Recognition of a phage DUF7273 domain-containing protein by an antibody Fv

This largely helical site on a DUF7273 domain-containing protein from Caudoviricetes mixes hydrophobic side chains with charged and polar ones. A binder must cover the former while compensating the latter for the water they lose. All structures and effects described here are computed, and none has experimental confirmation.

Target sequence: MSFHGTEHDARHDISNELWTVSELLDAEGNASAARDARDAAVNVAHGVISVNRGIKAICKYENLLEGN

Starting Fv: VH: QVQLVESGGGLVKPGGSLRLSCAASGFTKLPPYMTWIRQAPGQGLEWVSYINSNNGNAYYADSVKGRFTISRDNAKNSLFLQMNSLRVEDTAVYYCARRRLFLGFSVWGQGTTVTVSS VL: DIQMTQSPSSLSASVGDRVTITCRASQSTIYVVNWYQQKPGKAPKLLIYADDLLRSGVPSRFSGSGSGTDFTLTISSLQPEDFATYYCQQSDLGGPYTFGQGTRLEIK

Here is the predicted structure of the unmutated complex.
């Protein structure tokens, strides 16, 4: 069963994924996007940005990796 | 350009087995979320199985658990689906597809047809 | 698990019409919805991801919206090449990827 009923659990999952994407961006030499993705990870985890904004951030940074 | 090509479909009797293959090209290595999705004749899309290539864990729809096994061969850039104990309701076109989390299934193969009939 | 129910199941419309297809999640705990177009004999094609983001190369007449349990795909001015079946799909980090049952769009 997918459990996304608590906002805290969703924020944790999204933050972890942004962190993973940041590591991939660093590995490709895009340090600026990597830093931005880590900032978004911290902000979604702490409630500074919404869950939806966190998901949109994942999409943004994953699209930078799409060409591989 | 990234391409996925499925093969291995065919006609098989109930209780039989088939092994499907998906060859990936345009990748240096398989993406972390390779997936099998099927579509029975005249019906909608049903995900079947996926493998997380980062940790090797495989996941299955309830309808196929215990009968199907997903696997990968990184050296060949290939994804496989071993299908055992086939049933008539497994009759479908089987697609190989790539997913990144919330981006959906952005790359699909052409599909390979499995027909399970007496 | 979350079920995705599309409506209508089929729809006839004329070229130039505005078309709306809806998708309802059985629970409000889904993250996002993606939309696909499938023409007969072909693999599905991703149109919209993350509720409302248009995939590169998809015509701007397609749009997505929604939140919570109710999501829509809109075609603002239907074209002859839009005849197809459309699927919504819930996207989750680690769970199964549930598709709606599909909406068949026919040209009147």
């Amino acid at each position: 069963m997918s459990f996304h009923g608590t906002e805290h659990d969703a924020r944790h999952d999204i933050s972890n994924e942004l962190w993973t994407v940041s590591e991939l961006l660093d590995a490709e030499g895009n340090a600026s996007a990597a830093r931005d993705a880590r900032d978004a990870a911290v902000n979604v985890a702490h409630g500074v940005i919404s869950v939806n904004r966190g998901i949109k951030a994942i999409c943004k940074y994953e699209n930078l990796l799409e060409g591989n | 350009q990234v391409q996925l090509v499925e093969s291995g479909g065919g006609l098989v009797k109930p209780g039989g087995s088939l092994r499907l293959s998906c060859a990936a090209s345009g990748f240096t290595k398989l993406p972390p979320y390779m997936t099998w999705i099927r579509q029975a004749p005249g019906q909608g899309l049903e995900w079947v199985s996926y493998i997380n290539s980062n940790n090797g864990n495989a996941y299955y729809a309830d309808s196929v658990k215990g009968r199907f096994t997903i696997s990968r061969d990184n050296a060949k850039n290939s994804l496989f689906l071993q299908m055992n104990s086939l049933r008539v309701e497994d009759t479908a076109v089987y697609y190989c597809a790539r997913r990144r989390l919330f981006l959906g299934f952005s790359v699909w193969g052409q599909g390979t047809t499995v027909t399970v009939s007496s | 698990d979350i079920q995705m129910t599309q409506s209508p199941s089929s729809l006839s419309a004329s070229v130039g019409d505005r078309v709306t297809i809806t998708c309802r999640a059985s629970q409000s705990t889904i993250y996002v919805v993606n939309w696909y177009q499938q023409k007969p004999g072909k693999a599905p094609k991703l149109l919209i991801y993350a509720d409302d983001l248009l995939r590169s190369g998809v015509p701007s007449r397609f749009s997505g919206s929604g939140s919570g349990t109710d999501f829509t795909l809109t075609i603002s001015s239907l074209q002859p090449e839009d005849f197809a079946t459309y699927y919504c799909q819930q996207s989750d980090l680690g769970g199964p990827y549930t598709f709606g049952q599909g909406t068949r769009l026919e040209i009147k």

Numbering runs sequentially along each chain and follows no antibody scheme. Binder residues are marked heavy-chain or light-chain, and unmarked residues belong to the target. Each mutant is compared with the parent, the best design so far.

1. Heavy-chain R100E and L103Q accompany light-chain Y31R. The original arginine contacts Glu62, the leucine Cys59, and the tyrosine His4, Ala10 and Ile55. This sequence is predicted to bind far more loosely. No reliable pose emerges, although repulsion between the new glutamate and Glu62 may contribute.

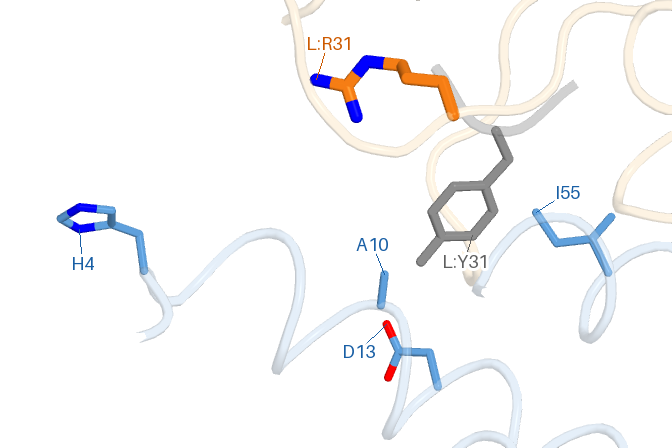
Light-chain Y31R, with the old side chain gray, the new one orange, and target His4, Ala10, Asp13 and Ile55 blue. Throughout, dashed lines are the polar contacts of just the one model drawn; the text goes by what most predictions agree on, which may be fewer bonds.

2. Light-chain T29H, A50W and D52Q replace a threonine without stable contacts, an alanine grazing Lys56 and Cys59, and an aspartate salt-bridged to Lys56. Binding is expected to fall sharply. The pose is uncertain, but crowding by tryptophan and loss of the charge pair are both plausible causes.

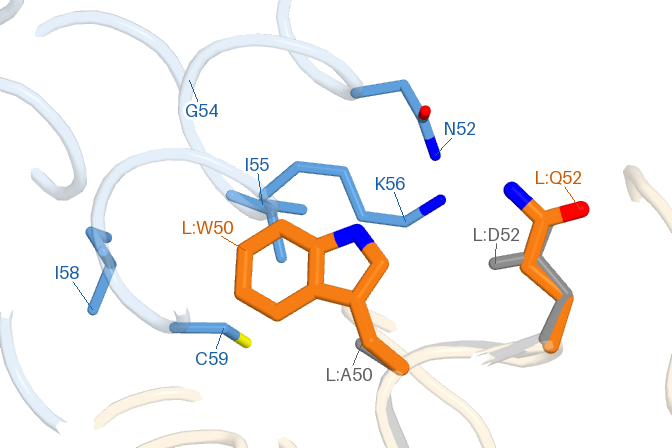
Light-chain A50W and D52Q, laid onto the parent's pose, near target Ile55, Lys56 and Cys59.

3. Heavy-chain L101I alters a leucine resting on Glu17, while light-chain Y31I and D92S replace the tyrosine against Ala10 and an aspartate hydrogen-bonded to Ser2 and His4. The modelled hold on the target is looser. Without a dependable pose, the cause remains open.

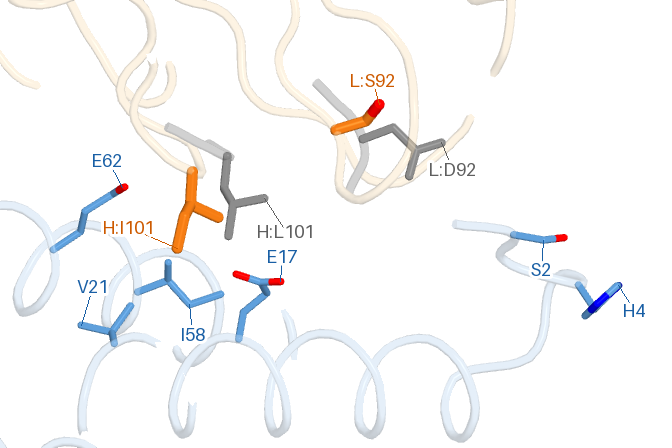
Heavy-chain L101I and light-chain D92S with target Ser2, His4 and Glu17.

4. Heavy-chain F102I replaces a ring lying against Ile55 and Ile58, and light-chain L53F enlarges a leucine brushing Cys59. The pair is predicted to weaken binding. The new contacts are unresolved, though isoleucine may cover this hydrophobic patch less fully than phenylalanine.

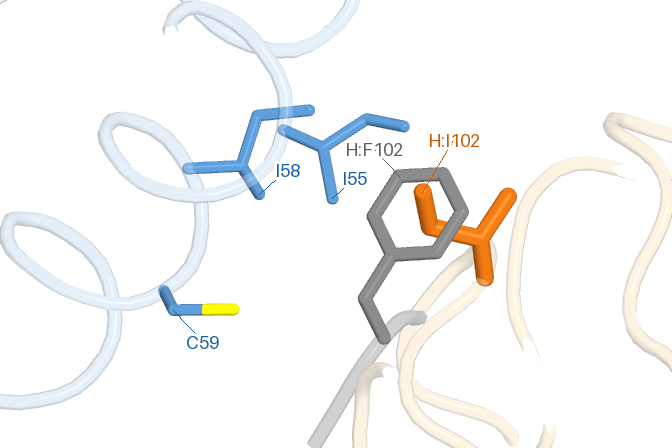
Heavy-chain F102I beside target Ile55, Ile58 and Cys59.

5. Heavy-chain P32R replaces a proline that makes no lasting contact. With it installed, the Fv is expected to be a superior binder, and it becomes the parent. The arginine forms salt bridges with Glu17 and Glu62 and lies against Leu24, suggesting a gain from charge complementarity. The pose shifts, bringing heavy-chain Phe102 onto Ile14 and drawing light-chain Tyr31 off Ala10 and Ile55.

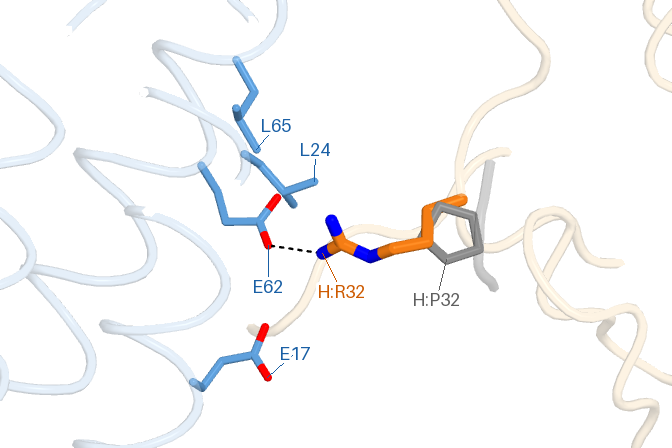
Heavy-chain P32R with target Glu17, Leu24 and Glu62.

6. Heavy-chain L103I alters a contact with Cys59 and Glu62, while light-chain Y49G removes a ring from Cys59 and light-chain L93V shortens a leucine on Asp13 and Glu17. Per the model, recognition probably remains intact. The isoleucine keeps Cys59, the glycine disengages and the valine only skims Asp13. In a shifted pose, heavy-chain Arg100 gains a salt bridge to Glu62, perhaps offsetting the lost packing. The parent is retained.

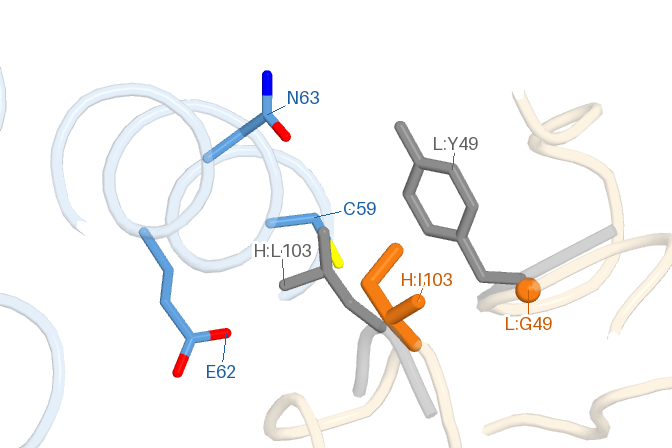
Heavy-chain L103I and light-chain Y49G near target Cys59, Glu62 and Asn63.

7. Light-chain G94S adds a side chain where glycine has no steady partner. The mutant is predicted to bind about as tightly and is not adopted. Serine merely grazes Met1, apparently too little to matter.

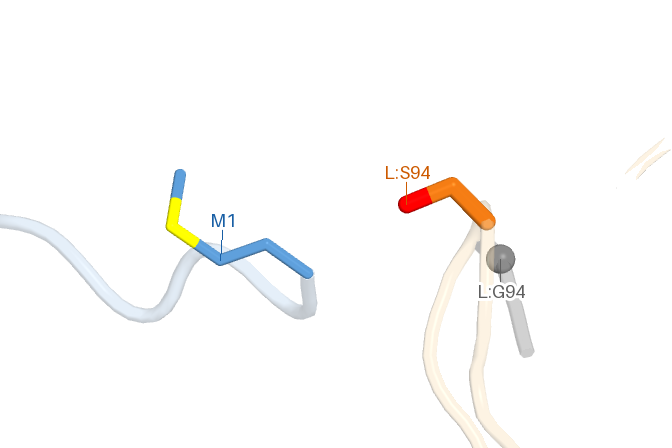
Light-chain G94S beside target Met1.

8. Heavy-chain R32H replaces the arginine bridging Glu17 and Glu62, and light-chain L93Y the leucine on Asp13 and Glu17. The model expects binding to fall. The pose moves, with tyrosine still on Asp13 but histidine disengaged. Histidine is shorter and mostly neutral, so the lost salt bridges are a likely cause.

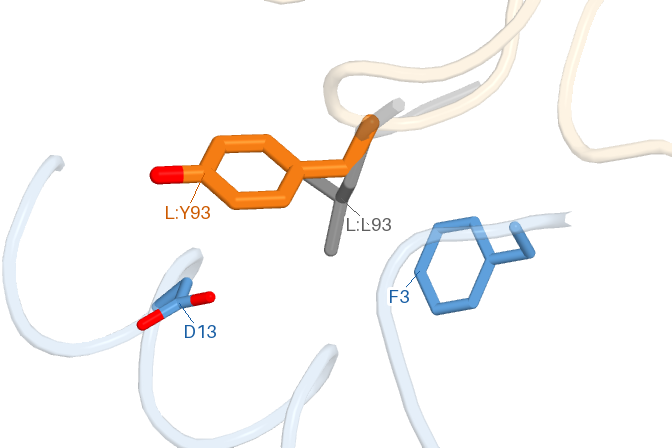
Light-chain L93Y near target Phe3 and Asp13, with the parent laid onto the new pose.

9. Light-chain D52S removes the carboxylate paired with Lys56. It leaves the predicted hold looser. Serine finds no stable partner, and light-chain Ala50 also loses Lys56, which suggests that the salt bridge helps seat this loop.

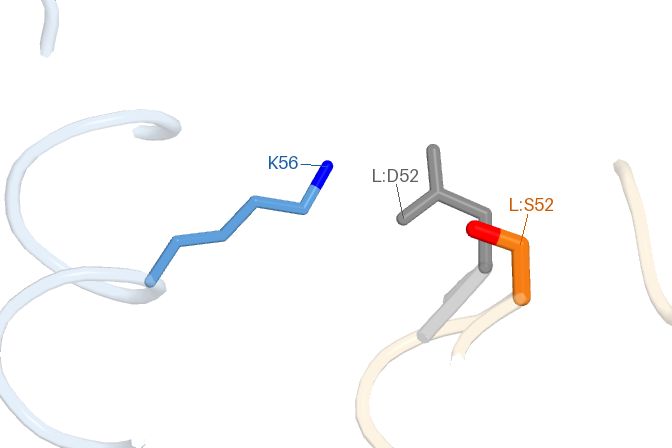
Light-chain D52S beside target Lys56.

10. Heavy-chain L103K replaces the leucine on Cys59 and Glu62, and light-chain L93I the one on Asp13 and Glu17. The pair is predicted to strengthen binding and is carried forward. Lysine hydrogen-bonds to Asn63, isoleucine meets Phe3 and Asp13, and heavy-chain Arg100 gains bonds to Glu62 and the Cys59 backbone. A cation may suit these acidic surroundings, but neither mutation is tested alone.

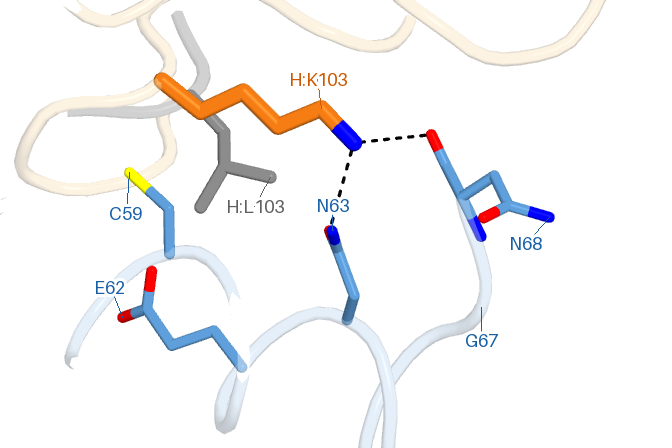
Heavy-chain L103K with target Cys59, Glu62 and Asn63.

11. Heavy-chain F102I, at the contact with Ile55 and Ile58, joins light-chain L53V and D92Y, whose original residues now touch Lys56 and Phe3 respectively. The computed result is a far inferior binder. It cannot be placed reliably, but the mutation shared with mutant 4 casts suspicion on losing the phenylalanine ring.

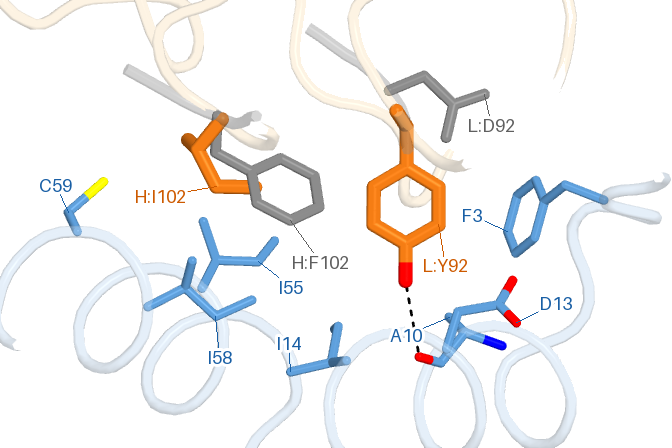
Heavy-chain F102I and light-chain D92Y with target Phe3, Ile55 and Ile58.

12. Heavy-chain Y59W and R98L replace an unengaged tyrosine and an arginine salt-bridged to Glu66, while light-chain G94N alters a glycine skimming Met1 and Ser2. Per the model, recognition is probably greatly impaired. None of the new residues holds a contact, and heavy-chain Arg32 and Arg100 lose their salt bridges to Glu62. Removing one charge pair may unsettle the others.

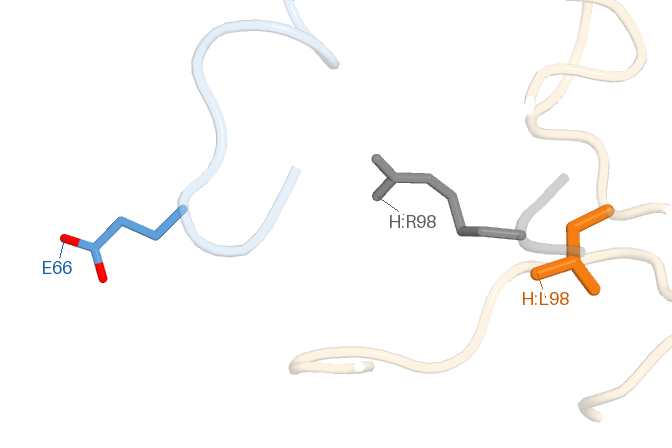
Heavy-chain R98L beside target Glu66.

13. Heavy-chain K29H replaces a lysine lacking persistent contacts. This sequence is predicted to bind more loosely. Histidine hydrogen-bonds to Glu28, but heavy-chain Arg100 and light-chain Arg55 lose their bonds to the backbones of Cys59 and Asn68 respectively, which may outweigh the gain.

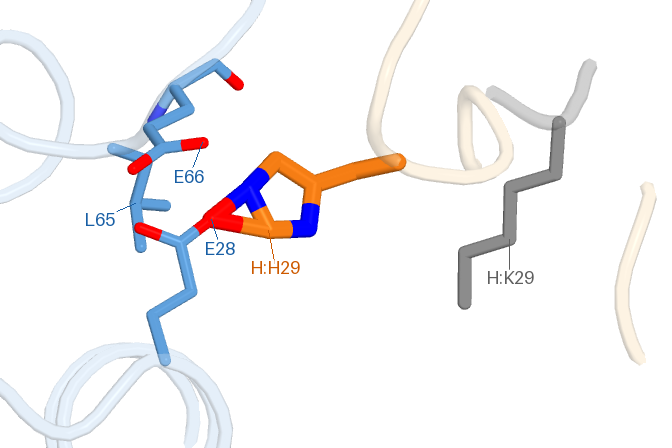
Heavy-chain K29H near target Glu28, Leu65 and Glu66, with the parent laid onto the new pose.

14. Heavy-chain K29H and N54Y, both at unengaged positions, accompany light-chain G94S, where glycine grazes Met1 and Ser2. Binding is expected to rise, and this mutant becomes the parent. Histidine engages Glu28 and Leu65, while tyrosine and serine make no stable contact. Light-chain Ile30 gains Thr6, and heavy-chain Arg32 loses its bridge to Glu62. Since the histidine alone is unfavorable, the benefit appears to depend on its companions, in a way the contacts do not fully explain.

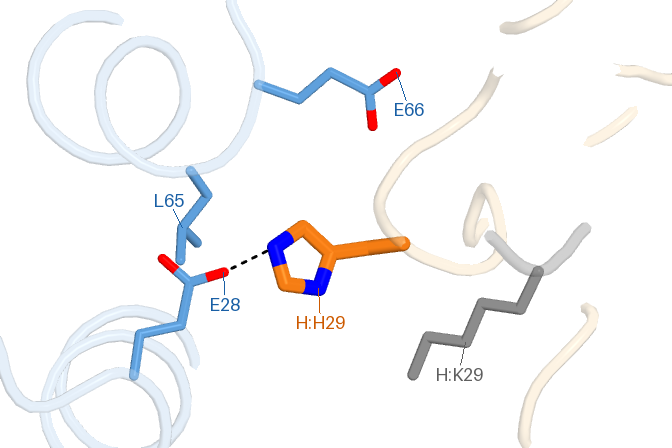
Heavy-chain K29H with target Glu28, Leu65 and Glu66, the parent superposed on this mutant's pose.

15. Heavy-chain F27L replaces a ring brushing Glu66, and light-chain Y31R one resting on Ala10. The modelled hold stays about as it was, and the parent is kept. Neither new residue engages the target, but hydrogen bonds gained elsewhere to the backbone of Glu66, Gly67 and Asn68 may compensate.

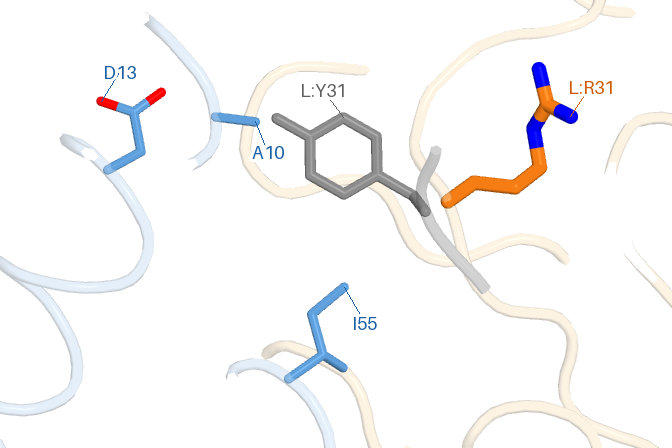
Light-chain Y31R near target Ala10, Asp13 and Ile55.

The best design is mutant 14, predicted to bind far better than the starting Fv. It carries heavy-chain K29H, P32R, N54Y and L103K with light-chain L93I and G94S.

Its sequence: VH: QVQLVESGGGLVKPGGSLRLSCAASGFTHLPRYMTWIRQAPGQGLEWVSYINSYNGNAYYADSVKGRFTISRDNAKNSLFLQMNSLRVEDTAVYYCARRRLFKGFSVWGQGTTVTVSS VL: DIQMTQSPSSLSASVGDRVTITCRASQSTIYVVNWYQQKPGKAPKLLIYADDLLRSGVPSRFSGSGSGTDFTLTISSLQPEDFATYYCQQSDISGPYTFGQGTRLEIK

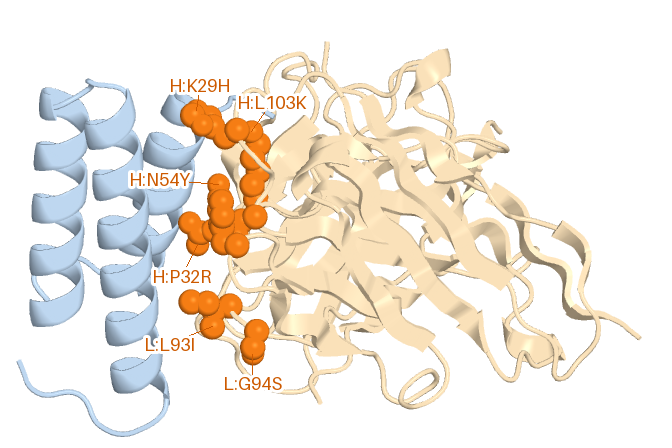
The final complex, with the target pale blue, the binder pale orange and the mutated side chains as orange spheres.

The predictions favor complementary charges around a hydrophobic center. Single mutations give the clearest support to heavy-chain Arg32, reaching Glu17, and light-chain Asp52, paired with Lys56. Combined mutations suggest keeping the aromatic heavy-chain Phe102 against Ile14, Ile55 and Ile58, and the cationic heavy-chain Arg98 and Arg100 against Glu66 and Glu62. Heavy-chain Lys103 at Asn63 and light-chain Ile93 at Asp13 are favored as a pair, whereas light-chain Tyr31 and Tyr49 appear replaceable in some backgrounds.

The predictions disfavor mutants that neutralize or reverse the salt-bridging side chains or shrink the central ring. They also caution against judging a mutation by its new contact alone, since heavy-chain His29 reaches Glu28 both when predicted binding falls and when it rises.